Interviewer: The target is Head Tail Connector Protein, from unclassified Caudoviricetes: MTNYTDYDFYKNIYKGDMPETDFNKVIVRASYEVQKNIFNRDIKGYEDEVQMATCSVADILLKVEQLENKKDTILSNNNLKSESVGDYSRTFDTLGIDNVNVEISNQKEKIKEKLRRYLLHTGLLYRGV

The starting nanobody, numbered sequentially along its chain, is: QVQLVESGGGSVQAGGSLRLSCAASGNTSSIKLMGWFRQAPGKEREGVAALHPRYRYAYYADSVKGRFTVSLDNAKNTVYLQMNSLKPEDTALYYCAAKETSFLRGILSPSKYDYWGQGTQVTVSA

This is the structural model for those sequences.
């Protein structure tokens, strides 16, 4: 799949803050999220809107990736604490996992909000066809 | 269809200035990017400058950066290339080009552009 946008657009038009190395990590997934929500429609005439939407989704997906890495760190610490502290340590780490999962869910809901913000007026999101 | 007509070419001594114009007509609302290209004798066509008119984003080849400026007059559907501090190596046939997509990948690549003008000659004497 060809990406819907590139780092030059992200940096110079969208005015995004992520470094290019991070952008490269998320751009394929961001493009796929947009593609799914527009049902792989032809974007001719709306390339700017689709590129803006894709940039905003890329920012969200980077945040989600960072939160998932945080969760992996918590899980690694659970194994060490379980050997040292028992069930008390496990209980605290479970609450940490739950809080991270809620934040991940909130970020994923923002994807839908951003897509509507950039694309609602284009008709690309219409589900009745 | 889109038609592009360049003007403003000519001869000038090194250090001088010229302003090229590219007037667009036809279905101009479909144009998303405009570019300036040049071809010197015996060389391949190369990108000089490009403009995303909606966001007024301009991109320049390293060889012209700081000397050339691209601008837009929306009322006239005309893009300009202001060329200052001209050098003999700027001598070329200059083309205006337009594309219907706004992707910046290869913004100075001739193969990415859909519509082309006939060209206007710029000659810079030493």
């Amino acid at each position: 799949m060809t990406n819907y946008t590139d780092y030059d657009f992200y940096k110079n038009i969208y005015k995004g803050d992520m470094p290019e190395t991070d952008f490269n990590k998320v751009i394929v997934r961001a493009s796929y999220e947009v593609q799914k929500n527009i049902f792989n429609r032809d974007i001719k005439g709306y390339e700017d809107e689709v590129q803006m939407a894709t940039c905003s989704v890329a920012d969200i997906l980077l945040k989600v990736e960072q939160l998932e890495n945080k969760k992996d760190t918590i899980l690694s610490n659970n194994n060490l604490k379980s050997e040292s502290v028992g069930d008390y340590s496990r209980t605290f780490d479970t609450l940490g996992i739950d809080n991270v999962n809620v934040e991940i869910s909130n970020q994923k809901e923002k994807i839908k909000e951003k897509l509507r913000r950039y694309l609602l007026h284009t008709g690309l999101l219409y589900r009745g066809v | 269809q889109v038609q592009l007509v360049e003007s403003g070419g000519g001869s000038v001594q090194a250090g001088g200035s010229l302003r090229l114009s590219c007037a667009a007509s036809g279905n101009t609302s479909s144009i998303k990017l405009m570019g300036w290209f040049r071809q010197a004798p015996g060389k391949e066509r190369e990108g000089v400058a490009a403009l995303h008119p909606r966001y007024r984003y301009a991109y320049y080849a390293d060889s012209v950066k700081g000397r050339f400026t691209v601008s837009l007059d929306n009322a006239k559907n005309t893009v300009y290339l202001q060329m200052n501090s001209l050098k003999p190596e700027d001598t070329a046939l200059y083309y205006c080009a337009a594309k219907e997509t706004s992707f910046l990948r290869g913004i100075l690549s001739p193969s990415k552009y859909d519509y082309w003008g006939q060209g206007t000659q710029v000659t810079v004497s030493a």

Designer: Every structure here, and every gain, loss or tie, is a computational estimate rather than a measurement.

Interviewer: What happens when the nanobody takes R54->H, E100->M, S102->T and F103->S?

Designer: It is predicted to bind much more weakly, with no reliable pose. Originally, R54 forms salt bridges with target D48 and E49, and E100 with target K44. S102 hydrogen-bonds to target D48 and Q51, while F103 rests against target Y4, I43, E47 and Q51. Losing charges and an aromatic ring together plausibly undermines the interface.

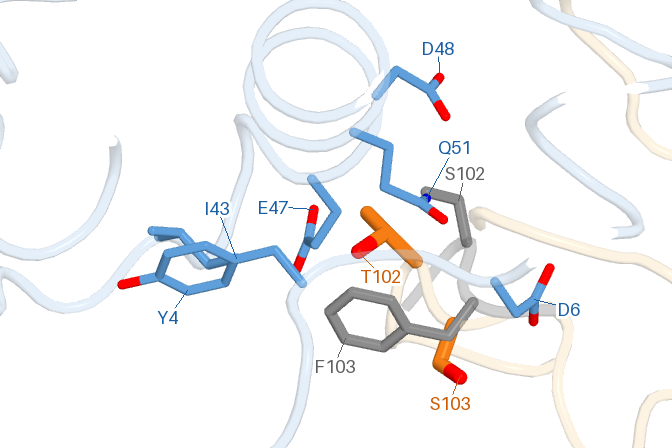
S102->T and F103->S overlaid on the starting pose near target Y4, D48 and Q51, with old side chains gray, new ones orange and target residues blue. Here and below, any dashes link polar atoms that lie close in one sampled model; the description keeps to bonds found in a majority of the models.

Interviewer: And M34->V, R56->D and T101->S?

Designer: Predicted binding is essentially unchanged. Binder positions 34 and 56 make no lasting target contact before or after, and serine at 101 only grazes target E47, as threonine does. The starting design remains the incumbent, the best so far.

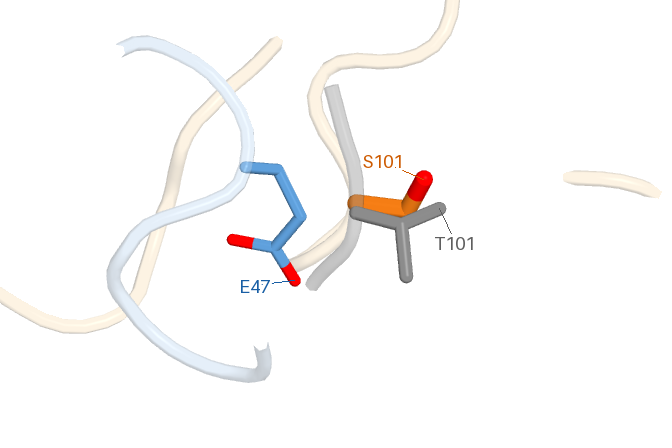
T101->S beside target E47.

Interviewer: How about R54->E, Y57->T, S102->W and R105->L?

Designer: This variant is predicted to bind far more weakly, and its placement is uncertain. Glutamate at 54 would face the target's acidic D48 and E49, likely turning attraction into repulsion. Threonine lacks Y57's ring against target N12 and I13, tryptophan may crowd S102's polar site, and leucine replaces an arginine lying against target D6.

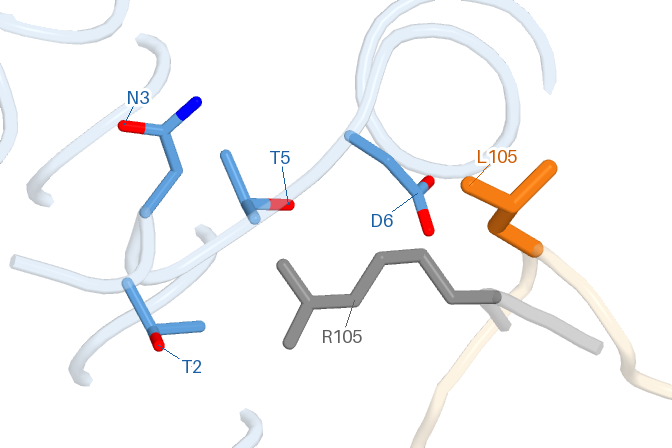
R105->L overlaid on the starting pose near target D6.

Interviewer: What do H52->Y and S111->D do?

Designer: The nanobody is predicted to bind more weakly. Tyrosine at 52 in CDR2 keeps histidine's packing against target I13 and its hydrogen bond to target D48, while position 111 has no stable contact either way. The contacts leave this loss unexplained.

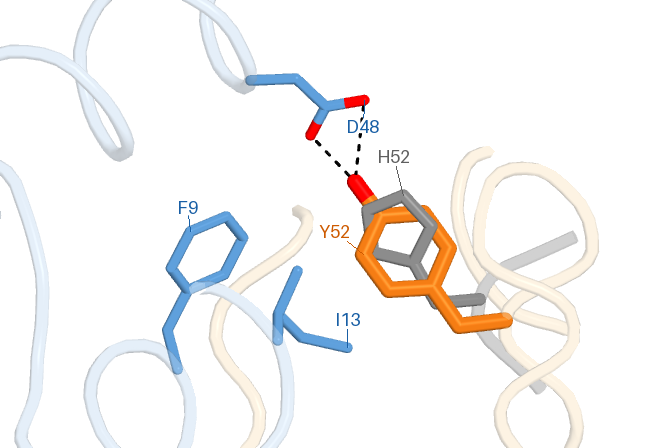
H52->Y among target F9, I13 and D48.

Interviewer: Where do Y59->K and K99->R lead?

Designer: To a variant predicted to bind more tightly, which becomes the incumbent. Y59 has no persistent contact, but lysine there forms a salt bridge with target D8, and the binder's nearby Y57 gains a hydrogen bond to that aspartate. Position 99 stays off the target. The new charge pair is the likeliest explanation, although the replacements come together.

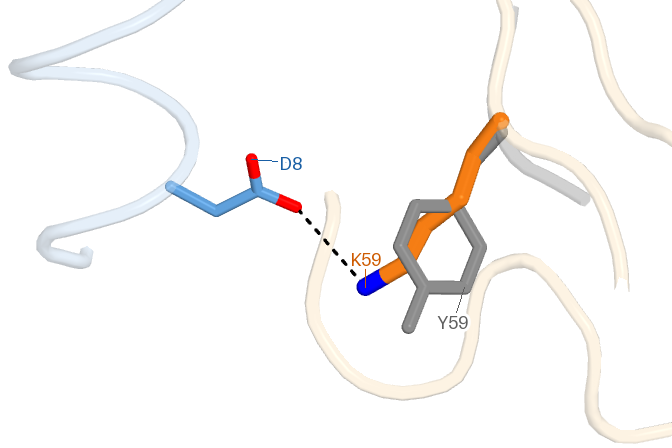
Y59->K beside target D8.

Interviewer: What follows from R54->Y and L104->F?

Designer: It is predicted to bind much more weakly than the incumbent. Tyrosine at 54 gives up the salt bridges to target D48 and E49 and makes no lasting contact. Phenylalanine at 104 touches target D8, F9 and I13, as leucine does. Elsewhere, binder H52 loses its packing on target I13, while Y57 gains a hydrogen bond to target N12. The missing salt bridges seem the main cost.

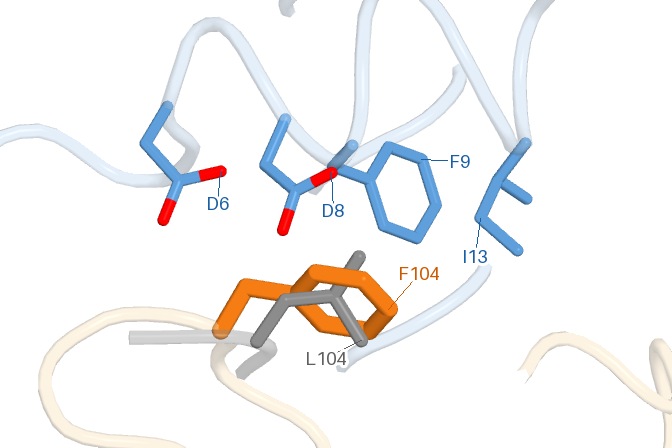
L104->F among target D8, F9 and I13.

Interviewer: Take T28->I, K32->R and R105->K.

Designer: Binding is predicted to stay about level, so the incumbent stands. In CDR1, position 28 makes no steady contact, and 32 only brushes the target around G45. Lysine at 105 preserves the hydrogen bond to target D6, which uses the binder's backbone and so need not depend on arginine.

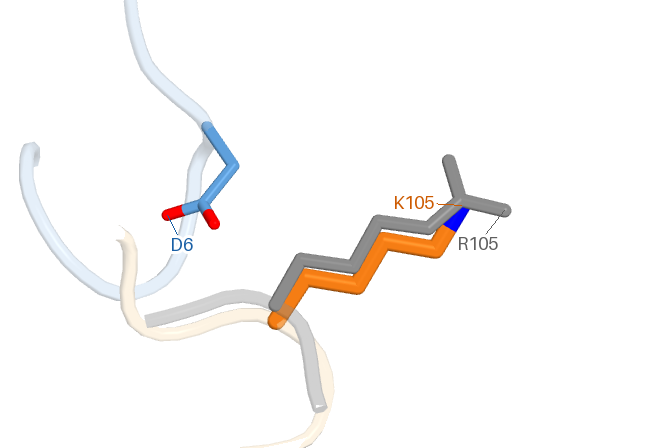
R105->K beside target D6.

Interviewer: What about Y55->S with K59->D?

Designer: That pair is predicted to bind far more weakly, without a dependable pose. Serine is probably too small to replace Y55's ring against target I13 and D48. Aspartate at 59 would set a negative charge near target D8, where lysine supplies a salt bridge.

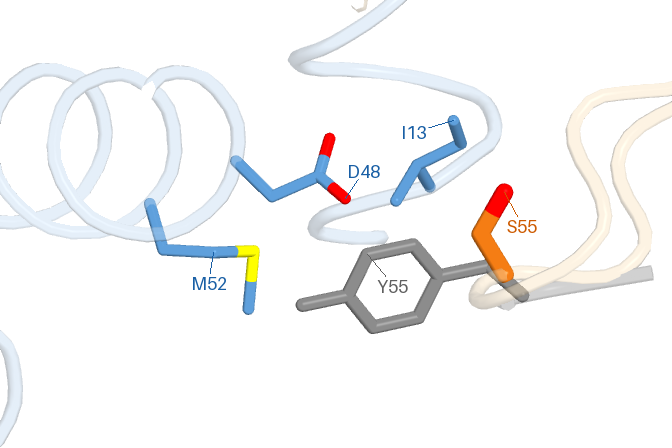
Y55->S overlaid on the incumbent's pose near target I13, D48 and M52.

Interviewer: And Y55->W, Y57->N and F103->Y?

Designer: The variant is predicted to bind much more weakly, and no convincing arrangement emerges. Asparagine could lose Y57's packing on target N12 and I13 and its reach to target D8. Positions 55 and 103 stay aromatic, but extra bulk against target I13, or a hydroxyl near target I43, may fit poorly.

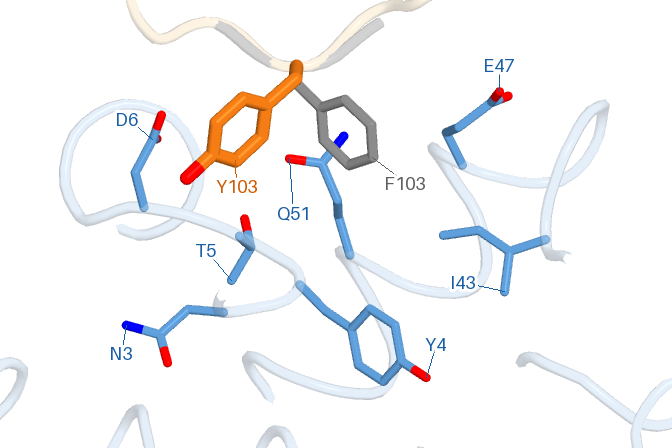
F103->Y overlaid on the incumbent's pose near target I43, E47 and Q51.

Interviewer: How do R54->H, Y55->R, Y57->L and S102->P fare?

Designer: Together they are predicted to bind far more weakly, with no trustworthy pose. CDR2 gives up the arginine paired with target D48 and E49, plus the tyrosines covering target I13. In CDR3, proline lacks the hydroxyl and backbone NH that suit serine to bonding near target D48 and Q51.

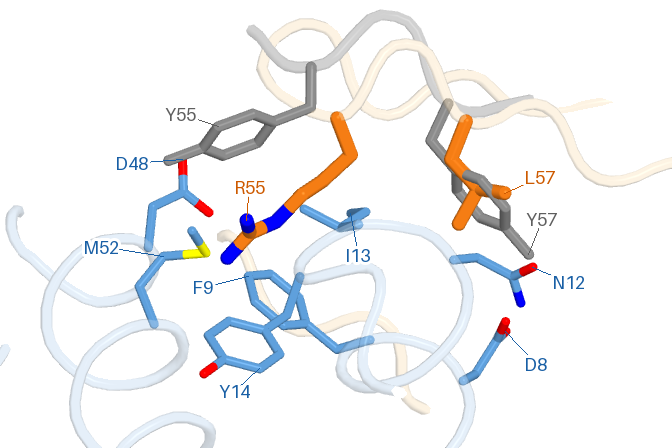
Y55->R and Y57->L overlaid on the incumbent's pose near target N12, I13 and D48.

Interviewer: Suppose the replacements are T28->I, R105->K and I107->A.

Designer: This one is predicted to bind more tightly and takes over as incumbent. Positions 28 and 107 have no steady contacts, and K105 retains the backbone bond to target D6. Binder Y57 gains packing on target D8 and a hydrogen bond to target N12, while S102 loses its backbone bond to target Q51 and L104 leaves target I13. I107->A might let CDR3 settle differently, but the earlier tie involving the other replacements also included K32->R, so its role is not isolated.

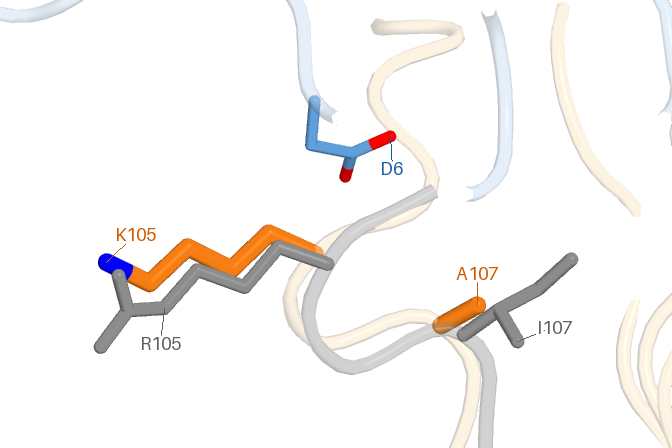
R105->K and I107->A, shown with target D6.

Interviewer: What comes of K59->A, F103->V and L104->P?

Designer: The nanobody is predicted to bind much more weakly, and its pose becomes unreliable. Alanine cannot form the salt bridge to target D8. Valine offers less surface than F103 against target I43, E47 and Q51, and proline may distort the loop where L104 meets target D8 and F9.

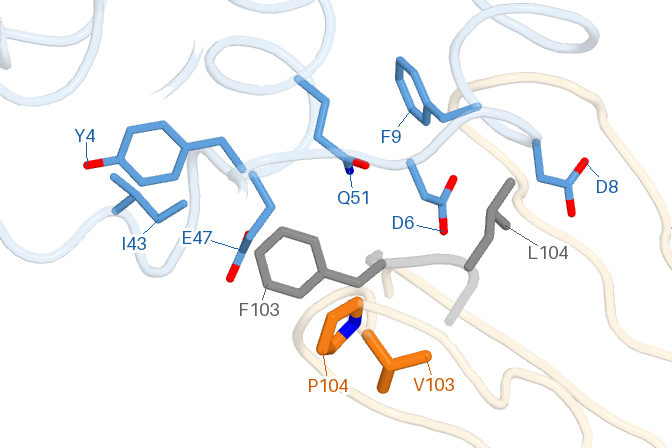
L104->P and F103->V overlaid on the incumbent's pose near target F9, I43 and Q51.

Interviewer: And R54->G, T101->S and L104->Y?

Designer: These are predicted to bind far more weakly, leaving the placement unresolved. Glycine cannot pair with target D48 and E49, and tyrosine may be too bulky for leucine's spot beside target F9. T101 only skims target E47, and serine there featured in an earlier tie, making it a less likely cause.

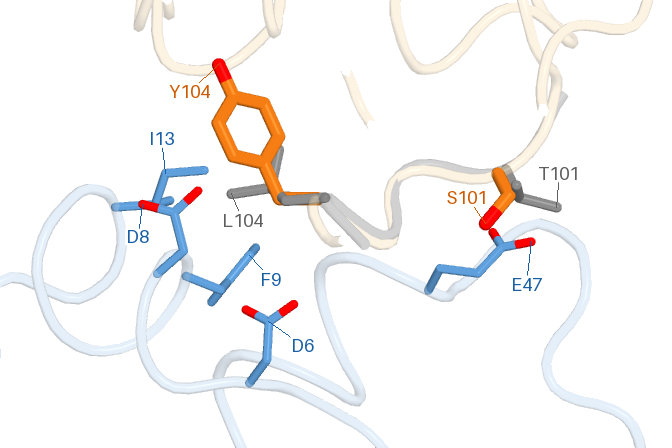
L104->Y and T101->S near target D8, F9 and E47.

Interviewer: What about Y57->D, K59->T, S102->P and L104->M?

Designer: The combination is predicted to bind much more weakly, with no credible pose. Y57 and K59 both engage target D8, so adding an acid while removing the positive charge probably repels it. Proline also forfeits S102's hydrogen bond to target D48. Methionine's own effect beside target F9 cannot be separated out.

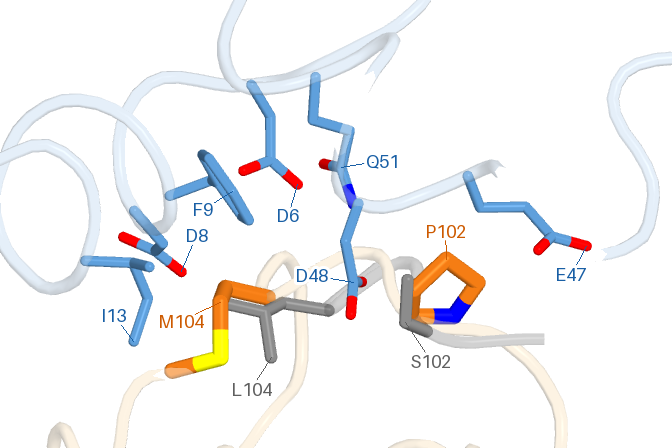
L104->M and S102->P near target F9, D48 and Q51.

Interviewer: Consider Y57->L, T101->N and F103->D.

Designer: That variant is predicted to bind far more weakly and has no well-defined pose. Leucine cannot reproduce Y57's hydrogen bonds to target D8 and N12. Aspartate at 103 trades a packing ring for a negative charge near target E47, a likely mismatch. Asparagine's effect at the peripheral position 101 is unclear.

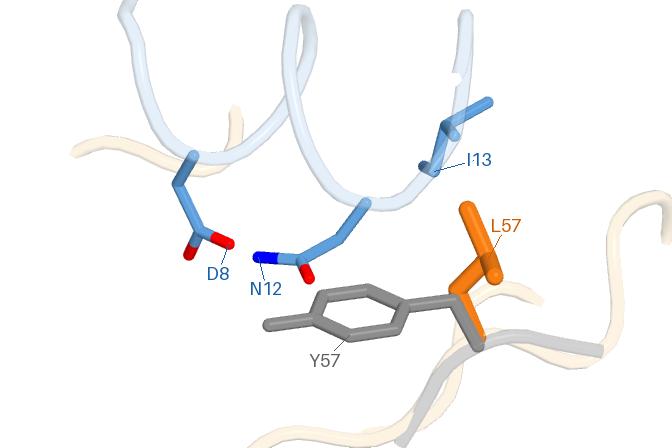
Y57->L overlaid on the incumbent's pose near target D8, N12 and I13.

Interviewer: What happens with K32->R, L33->I, P53->L and T101->S?

Designer: The result is predicted to bind more tightly and becomes the incumbent. S101 now hydrogen-bonds to target E47, and neighboring S102 gains backbone bonds to target E47 and Q51. R32 grazes target G45 and D48, positions 33 and 53 stay off the target, and R54 stops packing on target D48 but keeps its salt bridges. Since T101->S made no such bond earlier, the gain may depend on the surrounding replacements shaping the loops.

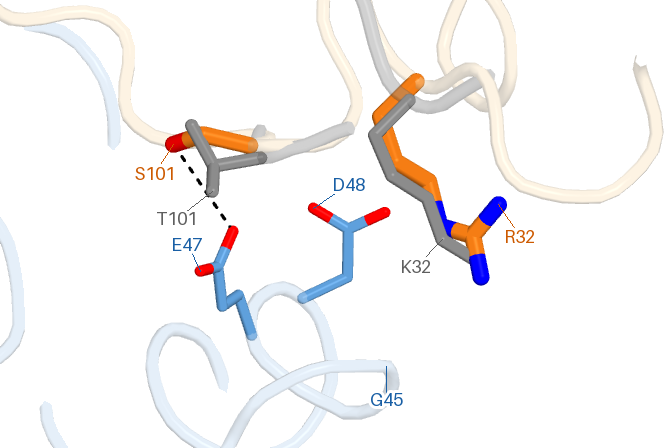
T101->S and K32->R near target G45, E47 and D48.

Interviewer: And Y55->I, Y57->M, E100->D and S102->I?

Designer: This variant is predicted to bind much more weakly, with its pose in doubt. The tyrosine rings against target I13 disappear, along with Y57's bonds to target D8 and N12. The shorter aspartate may not reach target K44, and isoleucine lacks S102's hydroxyl for target D48 and Q51.

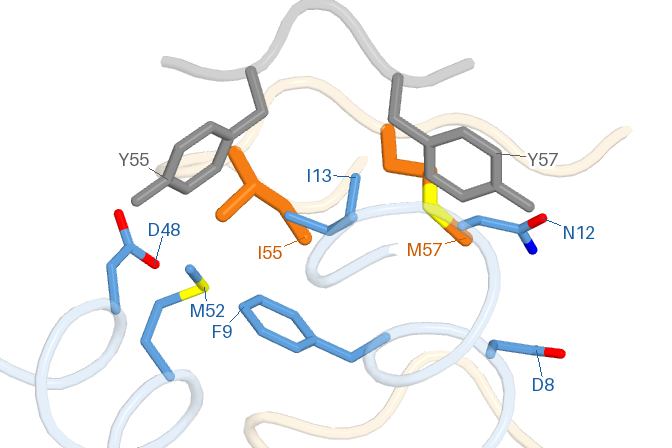
Y57->M and Y55->I near target N12, I13 and D48.

Interviewer: Which design comes out best overall?

Designer: The incumbent, predicted to bind far more tightly than the start, with a confidently modelled interface. It carries T28->I, K32->R, L33->I, P53->L, Y59->K, K99->R, T101->S, R105->K and I107->A: QVQLVESGGGSVQAGGSLRLSCAASGNISSIRIMGWFRQAPGKEREGVAALHLRYRYAKYADSVKGRFTVSLDNAKNTVYLQMNSLKPEDTALYYCAARESSFLKGALSPSKYDYWGQGTQVTVSA

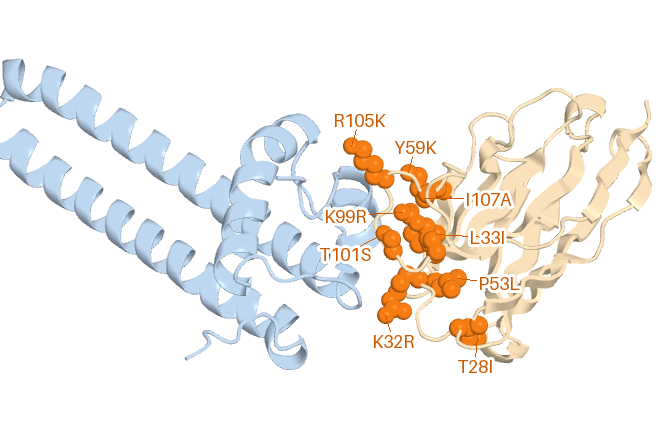
The final complex, with the target pale blue, the binder pale orange and changed side chains as orange spheres.

Interviewer: What does this target want from a binder?

Designer: The predictions favor complementary charges: binder R54 for target D48 and E49, K59 for D8, and E100 for K44. They favor H52, Y55 and Y57 around target I13, with Y57 also bonding to target D8 and N12. In CDR3, they favor small serines at 101 and 102 for hydrogen bonds to target E47, D48 and Q51, F103 against target E47 and Q51, and L104 beside target F9. Position 105 reaches target D6 through its backbone and accepts arginine or lysine.

They disfavor acids at binder 54, 57, 59 or 103, proline or bulk at 102, and loss of the aromatic rings. Because replacements always come in groups, these preferences for individual positions remain inferences.